Biochemist: Our target is a Bacillota ribosomal protein of the L7Ae/L30e/S12e/Gadd45 family, and our binder is a nanobody.

Target: MSLEMLKTAKKIVGVKQVTKAVEKDLVQVVYIAQDAEQRLIEPLRTLCIRKKTAIEMTLTMTELGKTCGIEVGAAAVAALK

Starting binder: QVQLVESGGGLVQPGGSLRLSCVASGFTFSSNPNAAMGWFRQAPGKEREGLSLIFLRSGGQTSYSDSVKGRFTISRDNAKNTVYLQMNSLKPEDTAVYYCVANLLESGIFPEYWGQGTQVTVSS

The predicted pose of the binder on its target:
């Protein structure tokens, strides 16, 4: 899903909050920043694979932060169902 | 092969209404609950703007940009494999080419498919 489409979606920001939402089956798709620290995102990526939740990893932290209107980057963003 | 065909554009006076349609082929809505579809527009000299999104799963999210919220409504008909944009209270600022977009949200690569666009002109 393009950055412009993601901007309009209801979404959750942050690895911890995204992880909770995936556990609860509330998530349509997870964006994991390709330049995020691997130790930070690895548990979330593993969870998404196990839950068969779609993952996009083609975006940077800066790009993801921009979709959420924040000046700092975001390591993970989830679009809600 | 995925194809999207928009229709319903045209010339309308300020305050008027139009309904855009987007017929999808190459996939079915009922078999692709993870898919997202939406509407974009681009006016001359402006950046492309995302307007609305719908997830194709049962009870899937609909959402809108602030510029169209309350005036535009996205909907779909699974039987016709079609997404709609009902545009009410149209303003000259809504003049643009309107595009239907689909993303099947397959893990890994998320290709986006675009229609060819339909012109909407809001003028006295």

Where do they meet?

Structural biologist: At the target's N-terminal Met1, the following helix carrying Met5, and nearby strands and loops, including Gln28 and Lys81. Numbering is sequential along each chain, with no antibody scheme. All structures and outcomes here are computed rather than measured, and real binding may differ.

Biochemist: Call the best design so far the template. Consider isoleucine in place of its Met37. Does that raise, lower or preserve binding?

Structural biologist: It roughly preserves predicted binding, so the template stays. Either residue at this CDR1 position only grazes target Met5. Binder Val101 and Asn103 lose contact with target Met5 and Met1 respectively, at no apparent cost.

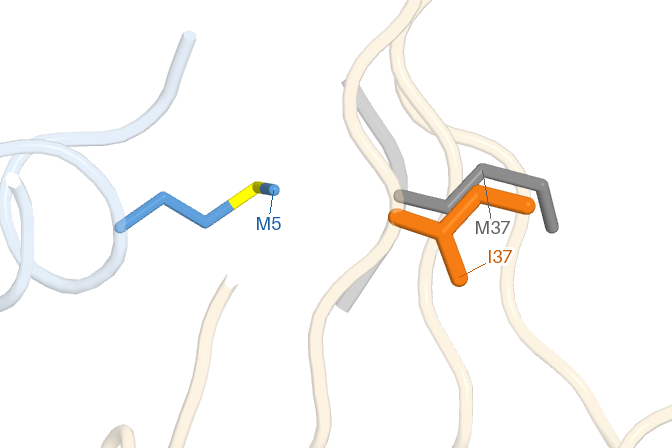
Isoleucine (orange) in place of Met37 (gray), with target Met5 (blue). The close-ups each come from a single predicted structure, whose polar contacts are dashed; the discussion ignores those that don't recur across predictions.

Biochemist: Describe serine in place of Asn103.

Structural biologist: Improvement, by prediction, and this candidate becomes the template. Both residues rest against target Met1 from CDR3, but serine also hydrogen-bonds to its backbone. The short hydroxyl side chain may fit better, although binder Leu105 loses contact with target Met1, and binder Phe110 with target Ile55.

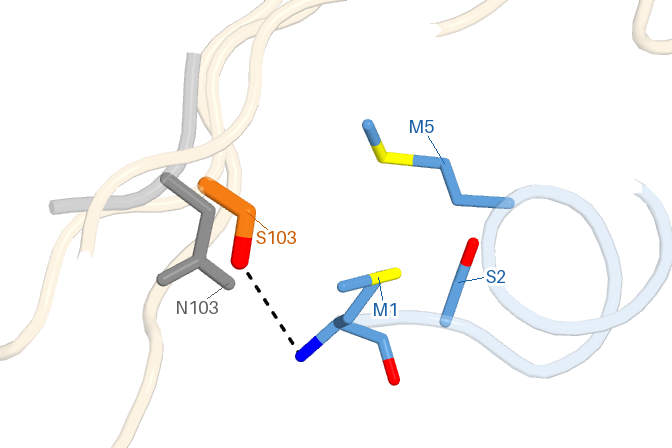
Serine in place of Asn103, with target Met1, Ser2 and Met5.

Biochemist: Is binding better or worse with leucine in place of Asn34 and asparagine in place of Arg57?

Structural biologist: Far worse in the prediction, with no reliable pose. Asn34 only brushes the target, whereas Arg57 in CDR2 hydrogen-bonds to target Gln28 and lies against target Lys81, despite their like charges. Losing arginine's reach may matter, but the edits cannot be separated.

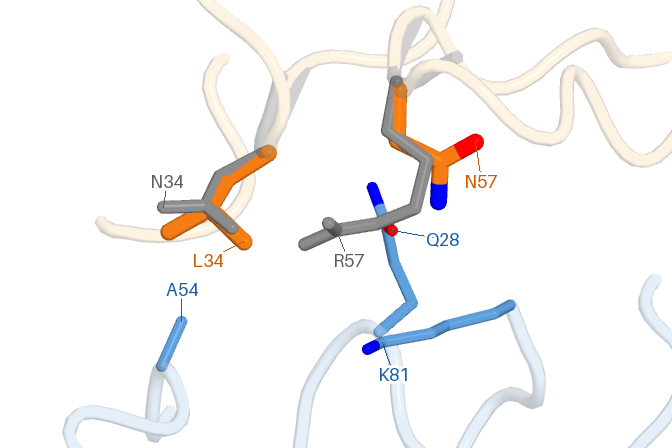
Leucine in place of Asn34 and asparagine in place of Arg57, overlaid on the template's pose, with target Gln28, Ala54 and Lys81.

Biochemist: Give me a call on phenylalanine in place of Leu53: keep, cut or indifferent?

Structural biologist: Keep; predicted binding improves, making this the template. Leucine in CDR2 touches target Ala9, while phenylalanine covers target Met1, Glu4 and Met5. A broad ring probably suits those flexible, nonpolar methionines. Neighbouring contacts rearrange too, and binder Ser63 loses its hydrogen bond to the backbone of target Thr8.

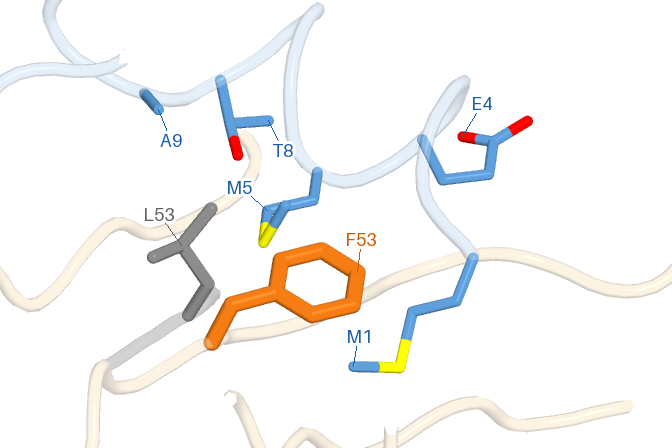
Phenylalanine in place of Leu53, with target Met1, Glu4, Met5 and Ala9.

Biochemist: Will the candidate with tyrosine in place of Met37 bind worse?

Structural biologist: Yes, it is predicted to be far worse, and its placement is uncertain. Met37 scarcely reaches target Met1. Since isoleucine is tolerated in the starting design, the trouble may be fitting a bulky ring into the binder.

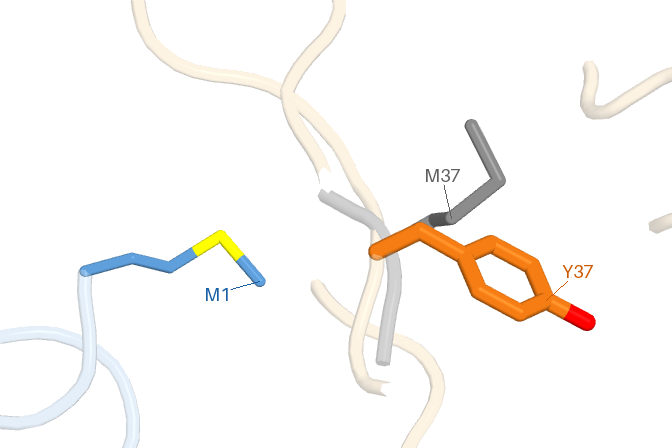
Tyrosine in place of Met37, overlaid on the template's pose, with target Met1.

Biochemist: Is glycine in place of Ala36, with arginine in place of Glu106, an improvement?

Structural biologist: No, a large predicted step backward, without a dependable pose. Ala36 skims target Met1 and Met5, and Glu106 skims target Ile55. Such faint contacts don't explain the loss; added flexibility or the charge reversal might.

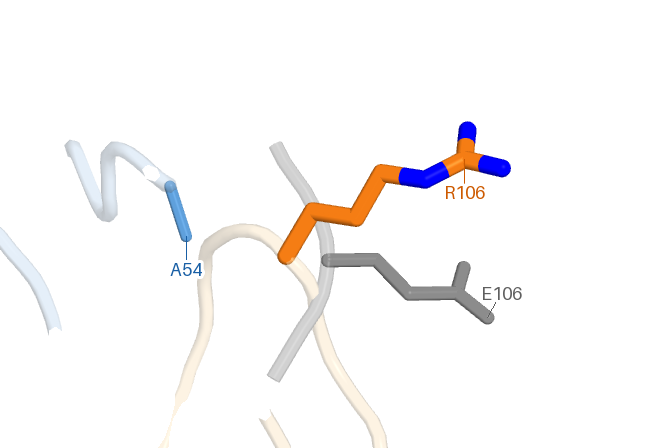
Arginine in place of Glu106, overlaid on the template's pose, with target Ala54.

Biochemist: Does tyrosine in place of Phe55 raise, lower or preserve binding?

Structural biologist: It lowers predicted binding. Both rings sit in CDR2 against target Met5, Gln28 and Ala79, and the binder even gains contacts elsewhere, so contacts don't account for it. Perhaps the added hydroxyl sheds water without finding a hydrogen-bond partner.

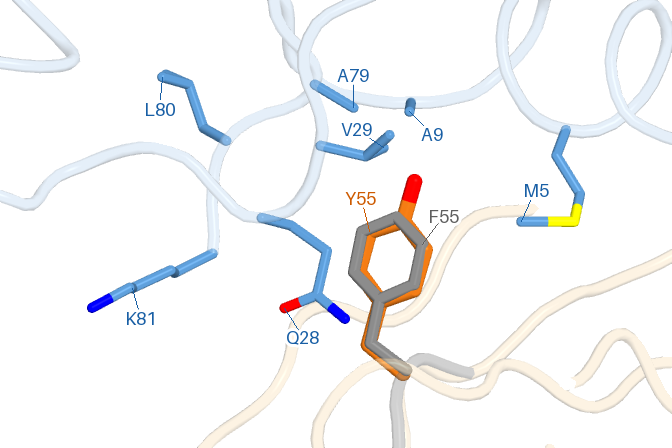
Tyrosine in place of Phe55, with target Met5, Gln28 and Ala79.

Biochemist: A verdict on alanine in place of Glu112?

Structural biologist: Decline, and a steep one, as modelled. This CDR3 glutamate lies against target Met1 and hydrogen-bonds to its backbone, while alanine hardly reaches it. The target's N-terminus apparently favors a hydrogen-bond acceptor on a long side chain.

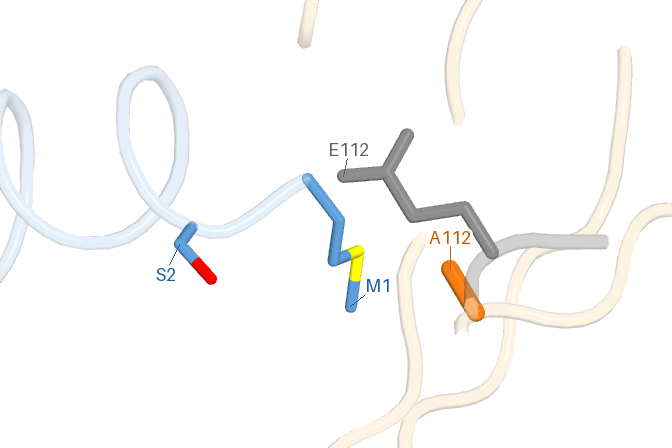
Alanine in place of Glu112, with target Met1 and Ser2.

Biochemist: Does leucine in place of Val101 leave binding better or worse?

Structural biologist: Worse, by prediction. Valine in CDR3 touches target Met1; leucine, though larger, makes no lasting target contact. Binder Phe40 also loses target Met1, and other contacts shift both ways. That suggests leucine's shape disturbs the surrounding rings.

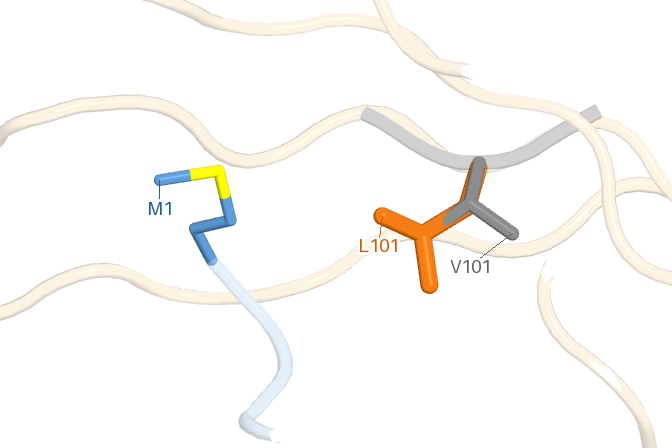
Leucine in place of Val101, with target Met1.

Biochemist: Phenylalanine in place of Gly60, plus aspartate in place of Glu112: keep, cut or indifferent?

Structural biologist: Cut; predicted binding worsens greatly, and no trustworthy pose emerges. Aspartate keeps the charge but may be too short for glutamate's bond to target Met1. Alternatively, a ring may crowd CDR2 where Gly60 just brushes target Lys81.

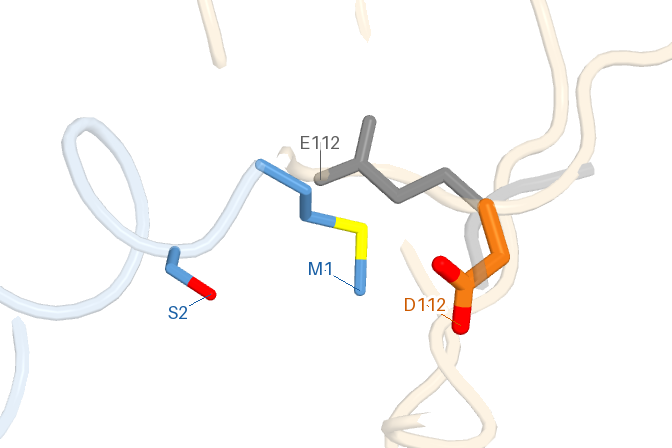
Aspartate in place of Glu112, overlaid on the template's pose, with target Met1 and Ser2.

Biochemist: Will leucine in place of Ala36, with phenylalanine in place of Glu106, bind worse?

Structural biologist: Yes, far worse as computed. Position 36 goes from grazing the target's methionines to meeting its Arg45 and Ile49, outside the site, suggesting a displaced binder. Phe106 finds no stable contact where glutamate skims target Ile55, and binder Ser103 loses target Met1. Either edit could be responsible.

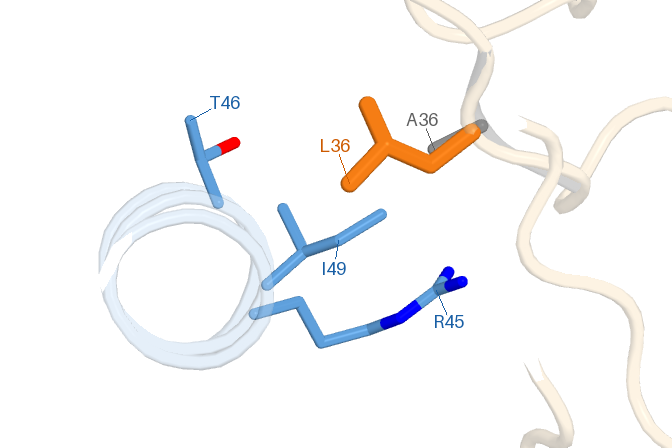
Leucine in place of Ala36, with the template overlaid on the candidate's pose beside target Arg45, Thr46 and Ile49.

Biochemist: Would serine in place of Asn34, with glycine in place of Ala35, improve on the template?

Structural biologist: Yes, a predicted improvement, and both carry forward. Position 34 trades contact with target Ala54 for a backbone hydrogen bond to target Gln28, which position 35 still only grazes. Binder Ala36 now settles against target Met5. Smaller residues may let CDR1 sit better, though the credit belongs to the pair.

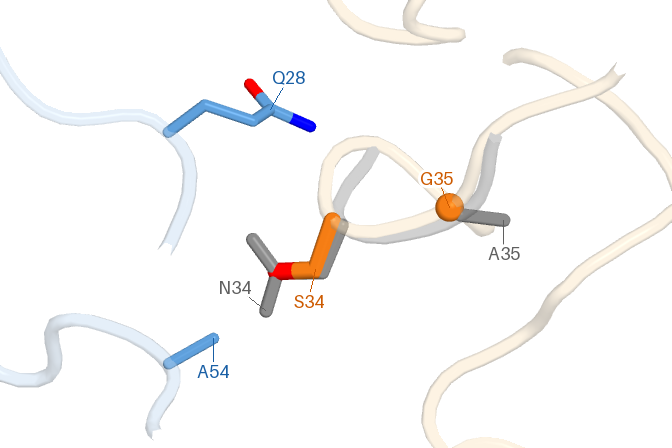
Serine in place of Asn34 and glycine in place of Ala35, with target Gln28 and Ala54.

Biochemist: Consider valine in place of Met37 and tyrosine in place of Ser103. Is binding raised, lowered or preserved?

Structural biologist: Lowered, in the prediction. Valine loses methionine's faint touch on target Met1. Tyrosine keeps serine's contact there and adds target Ser2 and Met5, so wider contact doesn't guarantee improvement. Neither edit can be blamed alone.

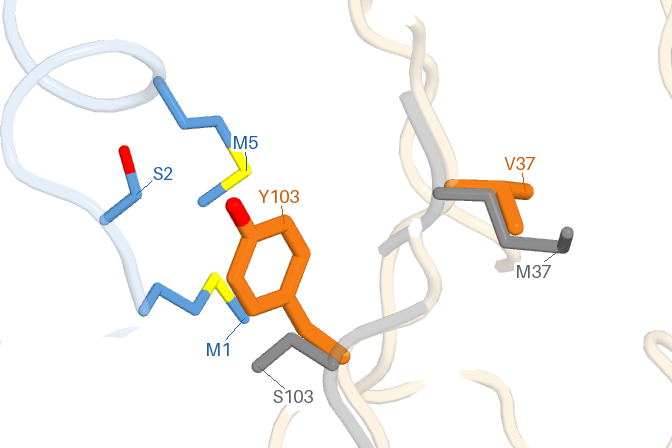
Valine in place of Met37 and tyrosine in place of Ser103, with target Met1, Ser2 and Met5.

Biochemist: Valine in place of Gly38 with asparagine in place of Phe55?

Structural biologist: Decline, predicted to be large, with the pose unresolved. Asparagine removes the ring lying against target Met5, Gln28 and Ala79. Valine adds bulk in CDR1 where glycine scarcely meets target Met1. Either could spoil the fit.

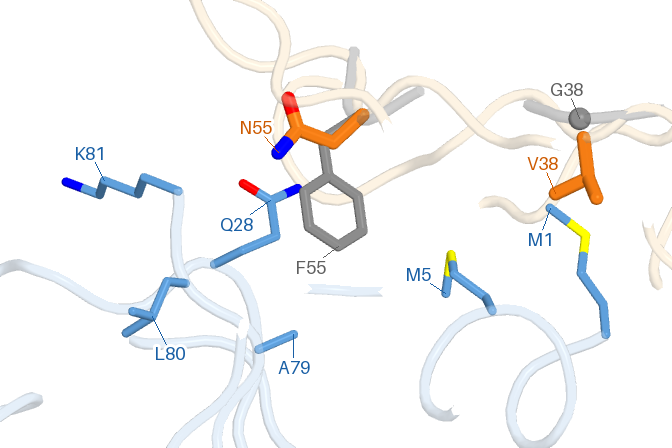
Valine in place of Gly38 and asparagine in place of Phe55, overlaid on the template's pose, with target Met1, Met5, Gln28 and Ala79.

Biochemist: Better or worse with glutamine in place of Gly35 and valine in place of Glu112?

Structural biologist: Far worse as modelled, with no convincing placement. Valine's side chain cannot make glutamate's hydrogen bond to target Met1, which fits the alanine result. Glutamine may also crowd CDR1 where glycine brushes target Gln28.

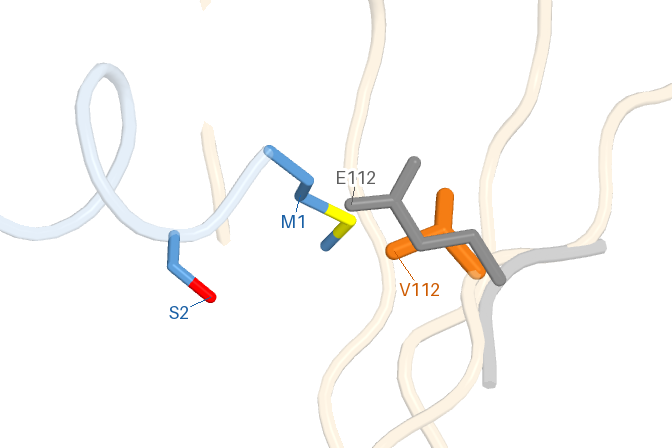
Valine in place of Glu112, overlaid on the template's pose, with target Met1 and Ser2.

Biochemist: Your call on tyrosine in place of Gln61 with tryptophan in place of Ser103?

Structural biologist: Cut; predicted binding worsens and the pose changes. Gln61 in CDR2 touches target Ala9 and Lys10 and hydrogen-bonds to the target backbone at Lys10 and Leu80. Tyrosine instead meets target Glu42, Pro43 and Thr46, with a backbone hydrogen bond to Glu42, while position 103 leaves target Met1 for Ile49. Lost bonds, added bulk or both may drive the move.

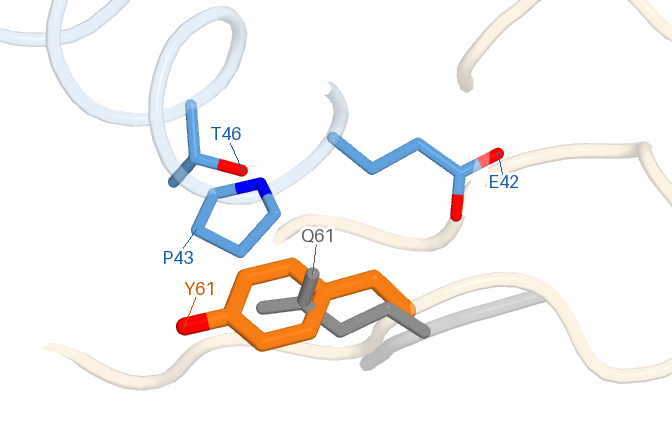
Tyrosine in place of Gln61, with the template overlaid on the candidate's pose beside target Glu42, Pro43 and Thr46.

Biochemist: Is leucine in place of Gly108 going to bind worse?

Structural biologist: Yes, it is expected to be far worse, and no clear pose forms. Gly108 only grazes target Ile55, which explains little. CDR3 may need glycine's small size or backbone freedom.

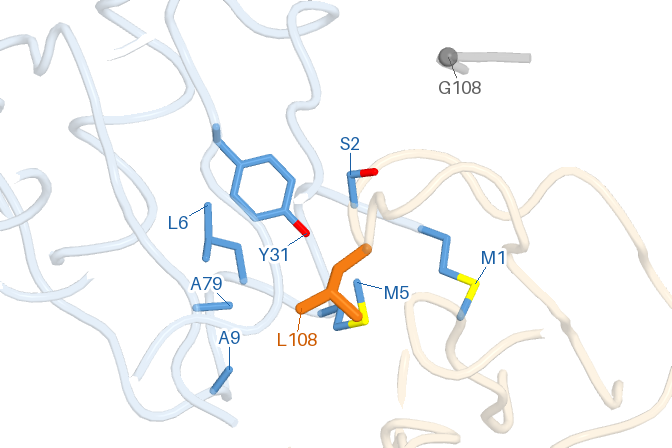
Leucine in place of Gly108, overlaid on the template's pose, with target Met1, Met5, Leu6 and Tyr31.

Biochemist: Which candidate ranks highest overall?

Structural biologist: The one combining serine in place of Asn103, phenylalanine in place of Leu53, serine in place of Asn34 and glycine in place of Ala35. It is predicted to bind far better than the start, with a confidently modelled interface.

Its sequence: QVQLVESGGGLVQPGGSLRLSCVASGFTFSSNPSGAMGWFRQAPGKEREGLSFIFLRSGGQTSYSDSVKGRFTISRDNAKNTVYLQMNSLKPEDTAVYYCVASLLESGIFPEYWGQGTQVTVSS

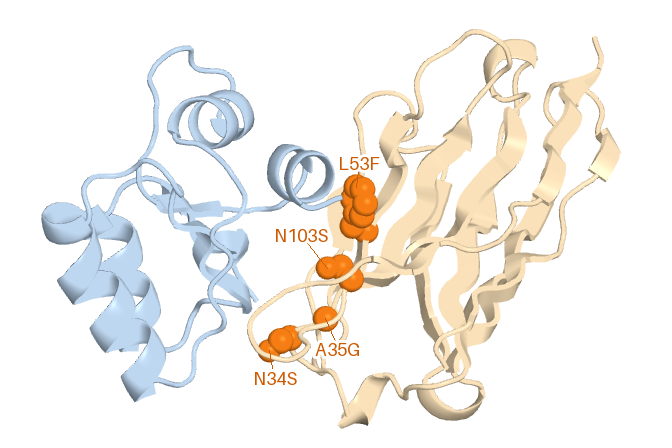
The final complex, with the target pale blue, the binder pale orange and side chains differing from the start as orange spheres.

Biochemist: So what does this target want from a binder?

Structural biologist: The predictions favor nonpolar cover for target Met1 and Met5, supplied by binder Phe40, Phe53, Phe55 and the compact Ala36 and Val101. Around that, they favor polar anchors: binder Glu112 reaching the backbone of target Met1, binder Gln61 bonding to the target backbone at Lys10 and Leu80, and the CDR1 backbone bonding to target Gln28. Small residues suit binder position 103, and 34 and 35 as a pair.

They disfavor trimming binder Glu112 to alanine, adding a hydroxyl to Phe55 or enlarging Val101 to leucine. They also argue against tyrosine at 37 and leucine at 108: a binder position that hardly touches the target may still have no room for bulk.